Mutational analysis of an antibody Fv against a Halodesulfurarchaeum CARDB domain-containing protein

The target is a CARDB domain-containing protein from Halodesulfurarchaeum: MERRTVLRATGTVLLGLTAGCLGDDEPEFMLRVVNQNFGAGPDGNLTVWVTVSNPGNERQSGTVYVKADLNDDSMVRVRDVTLDAHETTEIQITYDQVYDDVTSFTLDASVEESE

The starting Fv, with each chain numbered sequentially: VH: EVQLVQSGAEVKKPGESLKISCKGSGYTFKYPYIGWVRQMPGKGLEWMGIIDPVNSDTRYSPSFQGQVTISADKSITTAYLQWSSLKASDTAMYYCARGLDVNYPQDLGLWGQGTLVTVSS VL: DIVMTQTPLSSPVTLGQPASISCRSSQSVLEKGIELLASWLQQRPGQPPRLLIYENSLRASGVPDRFSGSGAGTDFTLKISRVEAEDVGVYYCMQGLLGRATFGGGTKVEIK

Predicted starting complex, target first:
Amino acid sequence: MERRTVLRATGTVLLGLTAGCLGDDEPEFMLRVVNQNFGAGPDGNLTVWVTVSNPGNERQSGTVYVKADLNDDSMVRVRDVTLDAHETTEIQITYDQVYDDVTSFTLDASVEESE
Amino acid sequence: EVQLVQSGAEVKKPGESLKISCKGSGYTFKYPYIGWVRQMPGKGLEWMGIIDPVNSDTRYSPSFQGQVTISADKSITTAYLQWSSLKASDTAMYYCARGLDVNYPQDLGLWGQGTLVTVSS
Amino acid sequence: DIVMTQTPLSSPVTLGQPASISCRSSQSVLEKGIELLASWLQQRPGQPPRLLIYENSLRASGVPDRFSGSGAGTDFTLKISRVEAEDVGVYYCMQGLLGRATFGGGTKVEIK
């Protein structure tokens, strides 16, 4: 008995090796969200899973922003992540909301370089 | 079992230097940050700062910036708190702490046993 | 800076009766719309702090279900449904984001 809304990843910032790469000795921020999903967690509460990957060759830290509209209320939760080169991790956020009582939910997770 | 083990109590005089330690054990380390918390006698808790002991990325509370040095040795998963010149007002219990797990890195779920530092003439 | 203000300062309680501790933050929302959430620590006499509740209402592993937390806006509450002798100590609310924590001043719970 699963209710899954099609997730949309929007607002991706392209950190590029474009033709305009001046001073290309500086490390680029490489962390990215590669999957996001939601459903009932083990406790029956609304739970979000976000998969973050470091495709780069260096350990990096970032902040994952989980922007949600839950039953018409907007909220933002954050998680700090630190990933070794080529590491992938899954983070989990539990909301204080019984999953079967959810009437609407939208989700947009992104990761940015920490301050 | 995951633990943070701190160095033993210290009795010092004003003007002396000191370096205390916090060693992590039993965890395999998607979870780098170690934080330091001060508790003055009879008082509450004060956040001092954090470090990633793998790359030494360090952040201080504004109240403690320039007052202490936080450092680490990644090879032994150990963080340090040090003073170059202790003051009597540095007399306190010092705790290290870590986030609960990879999902809740900012909720201080693991605490060291504390290191009592006494600074008196 | 976020300020966390706790009340009461002291909460003497008869064994088996409930206790309620309040915490108020100076802001309900942080930069970039980040929701402010509270955790609760217990410090028994002579011991280090221990996490009880995180993200307003989630119980840490091994914490009995007589401890519950809630929060809305700037107001956060820790409740102990039936106080036991082992619950004596000082309770702190806190918020901690992006490597920076702010603690409430503490509430001492005692058996009267």

All structures and binding effects described here are computed predictions, not measurements.

Step 1. VL I34→L, in CDR-L1, is predicted to bind worse than the starting design, which remains the reference. The isoleucine rests against target Y65 and V78. Leucine is just as hydrophobic but branches one carbon farther from the backbone, so shape may matter here. The variant cannot be placed reliably on the target, however, and its contacts are unknown.

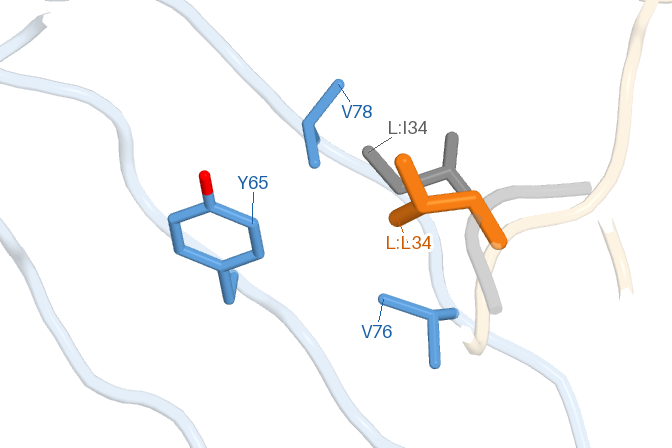
VL I34→L is overlaid on the reference pose beside target Y65, V76 and V78, with the old side chain gray, the new one orange and target residues blue. Throughout, dashed lines are the polar contacts of just the one model drawn; the discussion ignores those that don't recur across predictions.

Step 2. The CDR-H1 mutation VH Y33→I is predicted to diminish binding and is dropped. The tyrosine grazes target S61 and T82, and a shorter, nonaromatic side chain may fail to reach them. This reading is tentative, since the variant yields no dependable model of the complex.

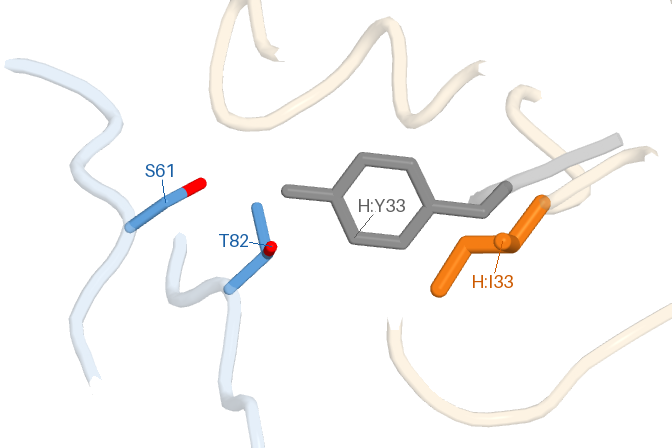
VH Y33→I is overlaid on the reference pose near target S61 and T82.

Step 3. With VH V54→E, in CDR-H2, predicted binding is about the same, and the reference stands. Valine and glutamate both lie against target R59. Although the new charge complements the arginine, no salt bridge appears: bringing opposite charges close does not ensure that they pair.

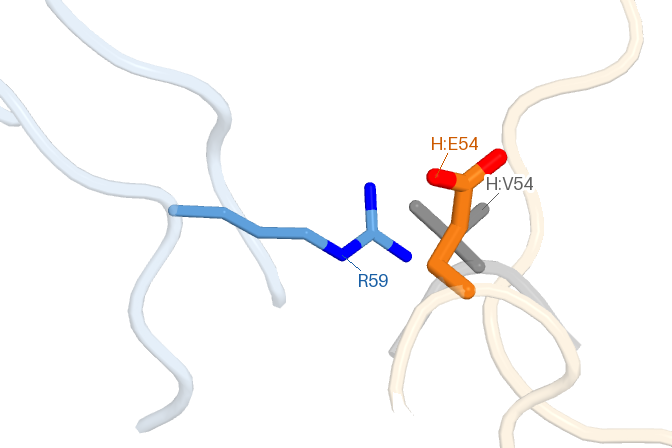
VH V54→E is shown beside target R59.

Step 4. VL L98→Y, in CDR-L3, leaves predicted binding essentially unchanged and is not kept. Both side chains only brush target D80, so the ring and its hydroxyl find no substantial new interaction.

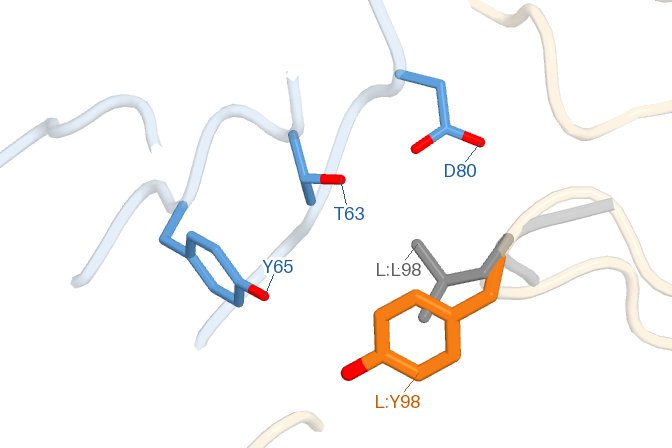
VL L98→Y appears with target T63, Y65 and D80.

Step 5. VL G99→R, also in CDR-L3, is predicted to boost binding greatly, and the variant becomes the reference. Glycine has no lasting contact with the target. Arginine lies against target D80, forms a salt bridge with it, and hydrogen-bonds to target S114 and the backbone of target G62. Elsewhere, VH N55 meets target R59, and VH Q106 gains a hydrogen bond to the backbone of target V78. The gain plausibly reflects a long side chain carrying a positive charge and several hydrogen-bond donors into a cluster of acceptors.

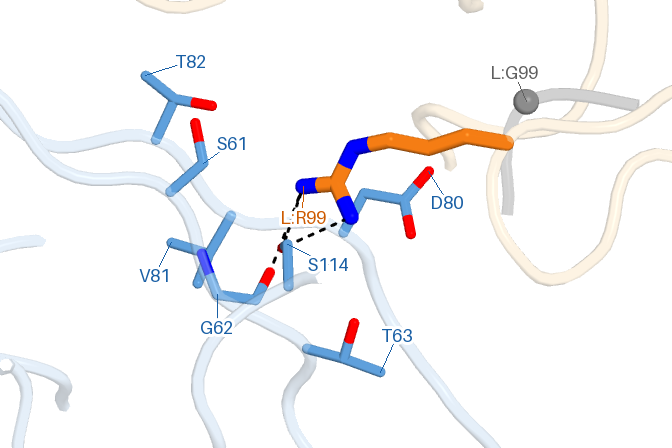
VL G99→R is shown among target residues including G62, D80 and S114.

Step 6. The variant carrying VL L98→F is predicted to bind better and takes over as the reference. Where leucine only skims target T63, phenylalanine packs against it, and VH P32 gains contact with target T82. A broad nonpolar ring seems to cover this surface better. Tyrosine makes no difference in step 4, but that variant lacks VL R99, so either the hydroxyl or the changed surroundings could explain the contrast.

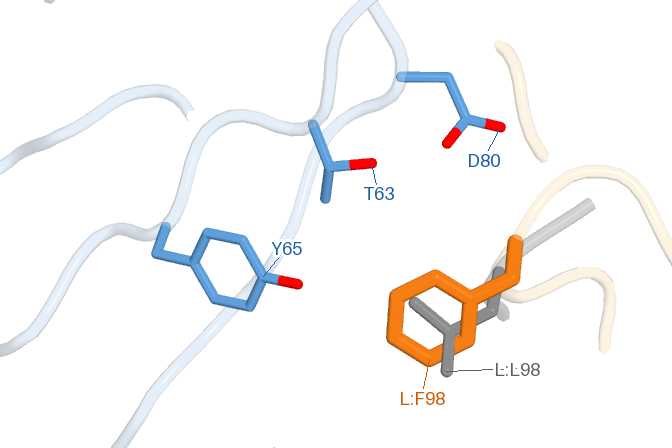
VL L98→F appears with target T63, Y65 and D80.

Step 7. In CDR-H3, VH P105→Y is predicted to diminish binding, so proline stays. Proline sits against target D80, whereas tyrosine finds no stable partner and the Fv shifts on the target. VH N103 trades its hydrogen bonds with target R79 and Q92 for others with T82 and E87, and VH Y33 replaces VH P32 against target T82. The rigid proline may hold the loop in its preferred position.

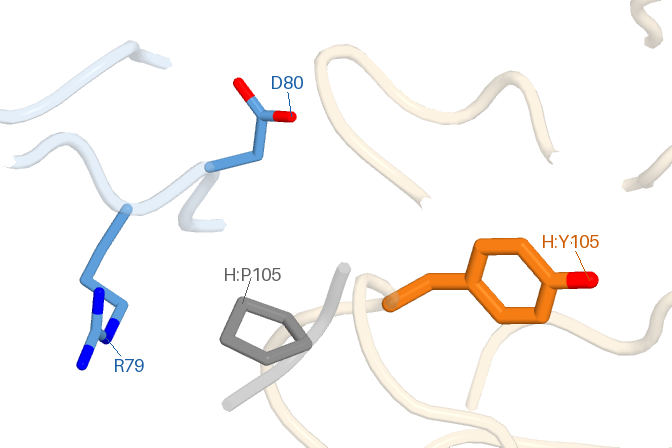
VH P105→Y is shown with target R79 and D80.

Step 8. Predicted binding hardly changes with VH L108→F, in CDR-H3, and the reference is retained. Neither residue steadily engages the target. Three contacts elsewhere lapse, including the salt bridge from VL K32 to target E112, and the contacts do not explain why this carries no evident cost.

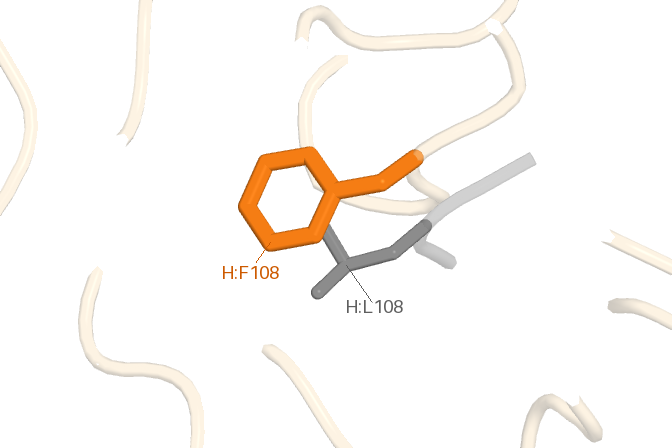
VH L108→F is shown with no target residue near enough to draw.

Step 9. VL E55→Y, in CDR-L2, is predicted to bind far worse and is discarded. Glutamate forms salt bridges with both target R77 and R79, while tyrosine offers only a hydrogen bond to R79. VL F98 gains contact with target V78, but VH N103 and P105 lose theirs with target Q92 and D80, respectively. A neutral hydroxyl appears a poor substitute for a carboxylate serving two arginines.

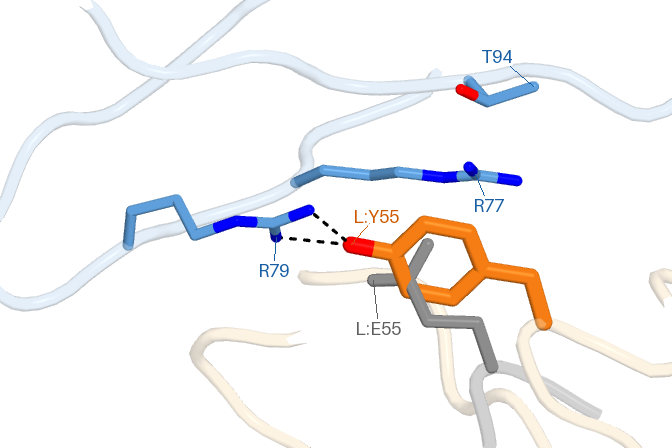
VL E55→Y appears with target R77, R79 and T94.

Step 10. The CDR-L1 mutation VL K32→G is predicted to diminish binding sharply, and lysine is kept. Lysine lies against target Y65 and pairs with target E112; glycine merely grazes target V76. VH P32, VH P105 and VL F98 also lose contacts, although VL L97 gains one. Since the same salt bridge disappears without penalty in step 8, lost packing or a more flexible loop is the likelier cause.

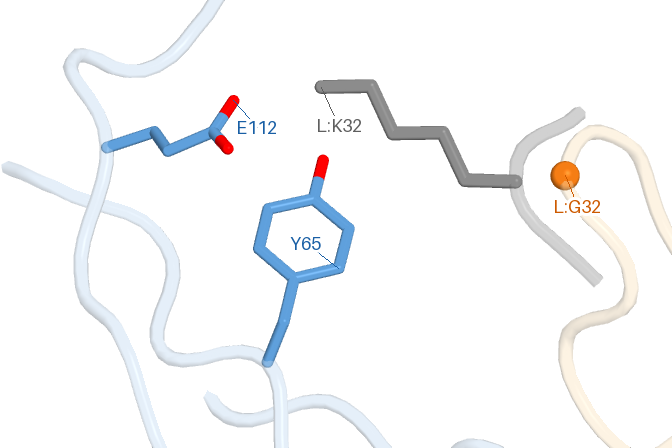
VL K32→G is shown with target Y65 and E112.

Step 11. VH V102→H, in CDR-H3, is predicted to bind about as well as the reference and is not adopted. Valine lightly touches target T89, E90 and I91, and histidine instead hydrogen-bonds to the backbone of E90. That bond may only repay the cost of taking the polar groups out of water.

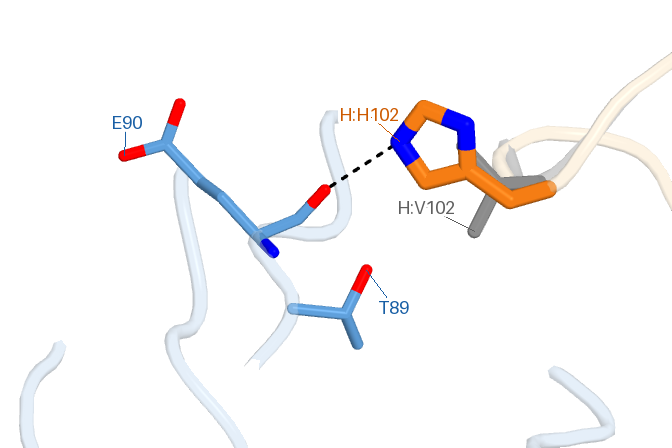
VH V102→H appears beside target T89 and E90.

Step 12. VH Y33→W is predicted to boost binding, giving a new reference. A hydrogen bond from tyrosine to target S61 gives way to one from tryptophan to target T82, while VH P32 loses its contact with T82. Taken with the isoleucine of step 2, this suggests a preference for a large aromatic side chain that can donate a hydrogen bond, with the indole better placed than the phenol.

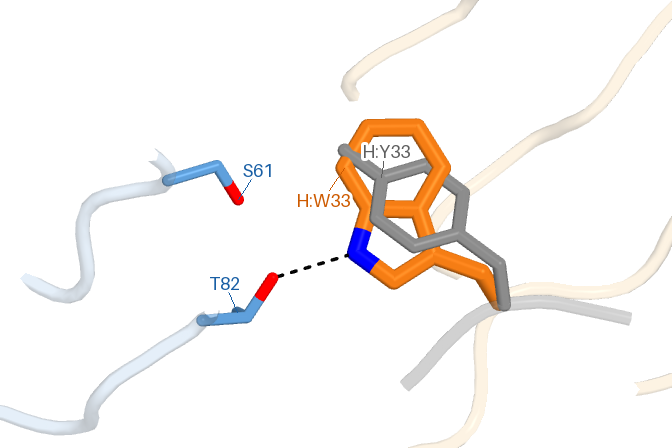
VH Y33→W is shown with target S61 and T82.

Step 13. With VL I34→R, the Fv is predicted to bind much worse, and the reference holds. Isoleucine now contacts target V76 and V78, of which arginine keeps only V78. VL K32 gains packing against target E112, but VH Q106 and VL R99 both lose contacts with target D80. A long, charged side chain probably suits these nonpolar valines poorly and disturbs the neighboring loops.

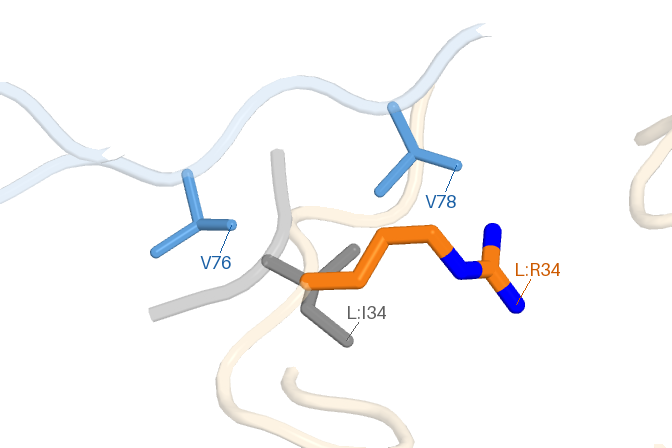
VL I34→R appears beside target V76 and V78.

Step 14. VH N103→P, in CDR-H3, is predicted to diminish binding greatly and is set aside. Asparagine hydrogen-bonds through its backbone to target R79, and also rests on target Q92 and bonds to its backbone. Proline keeps none of this. VH P105 and Q106 lose contacts with target D80 as well, though VH Y31 gains one. Lacking both a backbone NH and a polar side chain, proline probably breaks the bonding pattern and reshapes the loop.

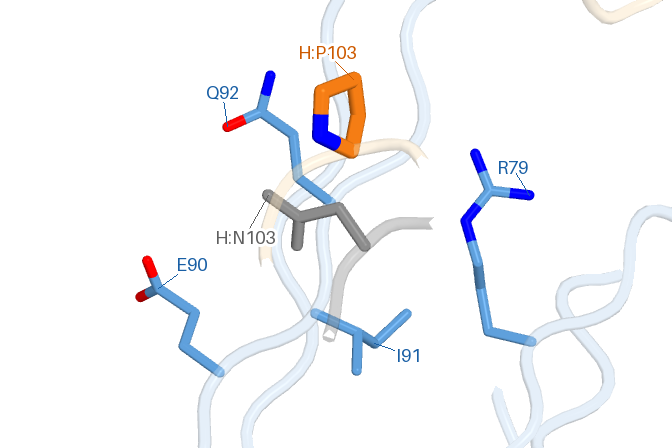
VH N103→P is shown with target R79, E90, I91 and Q92.

Step 15. The VL I34→W variant is predicted to bind far worse, so isoleucine remains. Tryptophan retains target V76 and V78 and adds Y65, and VL L97 also reaches V78, but VH Q106 loses its hydrogen bond to the backbone of target D80. These contacts do not readily explain so large a penalty. Together with the leucine and arginine results, it suggests a site that needs isoleucine's particular shape.

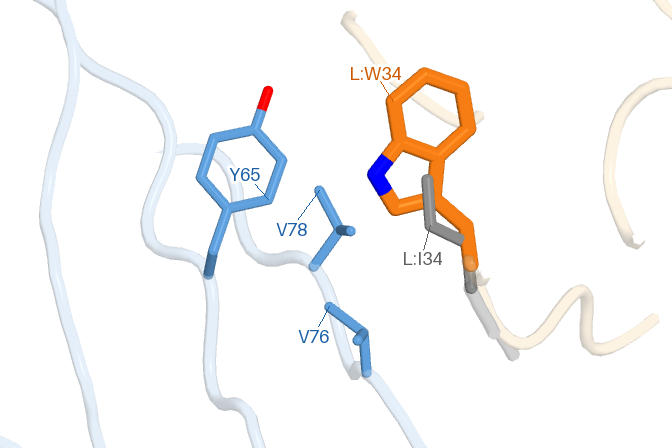
VL I34→W appears with target Y65, V76 and V78.

Step 16. VH K30→N, in CDR-H1, has no appreciable effect on predicted binding and is not carried forward. Lysine forms a salt bridge with target E87, which asparagine scarcely reaches. The bridge apparently contributes little, as is common for ion pairs that compete with water.

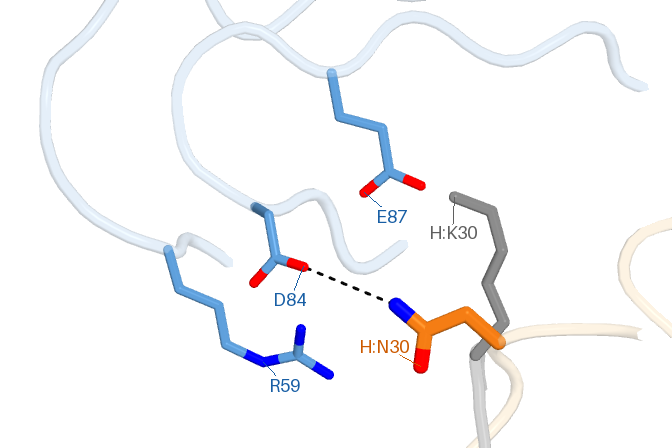
VH K30→N is shown with target R59, D84 and E87.

The best design overall combines VL G99→R, VL L98→F and VH Y33→W. It is predicted to bind far better than the starting Fv, and its interface is modelled with confidence.

Its sequence is: VH: EVQLVQSGAEVKKPGESLKISCKGSGYTFKYPWIGWVRQMPGKGLEWMGIIDPVNSDTRYSPSFQGQVTISADKSITTAYLQWSSLKASDTAMYYCARGLDVNYPQDLGLWGQGTLVTVSS VL: DIVMTQTPLSSPVTLGQPASISCRSSQSVLEKGIELLASWLQQRPGQPPRLLIYENSLRASGVPDRFSGSGAGTDFTLKISRVEAEDVGVYYCMQGLFRRATFGGGTKVEIK

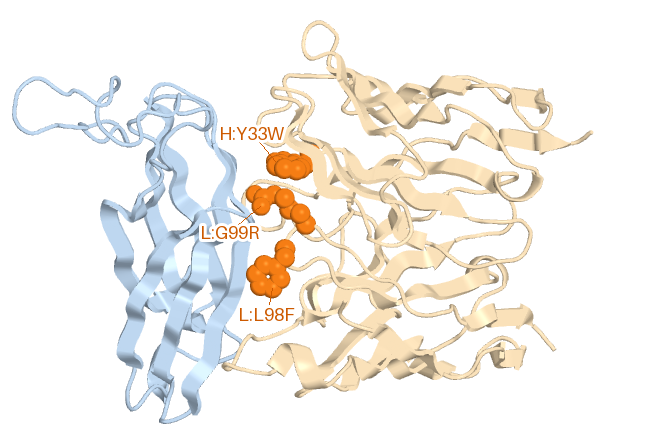
The final complex is shown with the target pale blue, the Fv pale orange and the mutated side chains as orange spheres.

Against this target, the predictions favor a binder that matches the charges and nonpolar surfaces of the strand running from target V76 to T82. An arginine at VL 99 pairs with target D80 and hydrogen-bonds to the surrounding backbone, while a glutamate at VL 55 meets target R77 and R79. Isoleucine is preferred at VL 34, over target V76 and V78, flanked by backbone hydrogen bonds from VL G33 and E35 to V76. Aromatic residues extend the interface: phenylalanine at VL 98 covers target T63, Y65 and V78 in the final model, and tryptophan at VH 33 bonds to target T82. The predictions also favor keeping VL K32, VH N103 and VH P105, which may support loop shape as well as direct contact.

They disfavor replacing the VL 55 carboxylate with a neutral ring, adding bulk or charge or moving the branch at VL 34, and placing glycine at VL 32, proline at VH 103, tyrosine at VH 105 or isoleucine at VH 33. VH 30, 54, 102 and 108 each tolerate the one substitution tried, with no predicted gain. Added contacts alone are not enough: the favored mutations fit their own site while sparing the network around target R77, R79 and D80.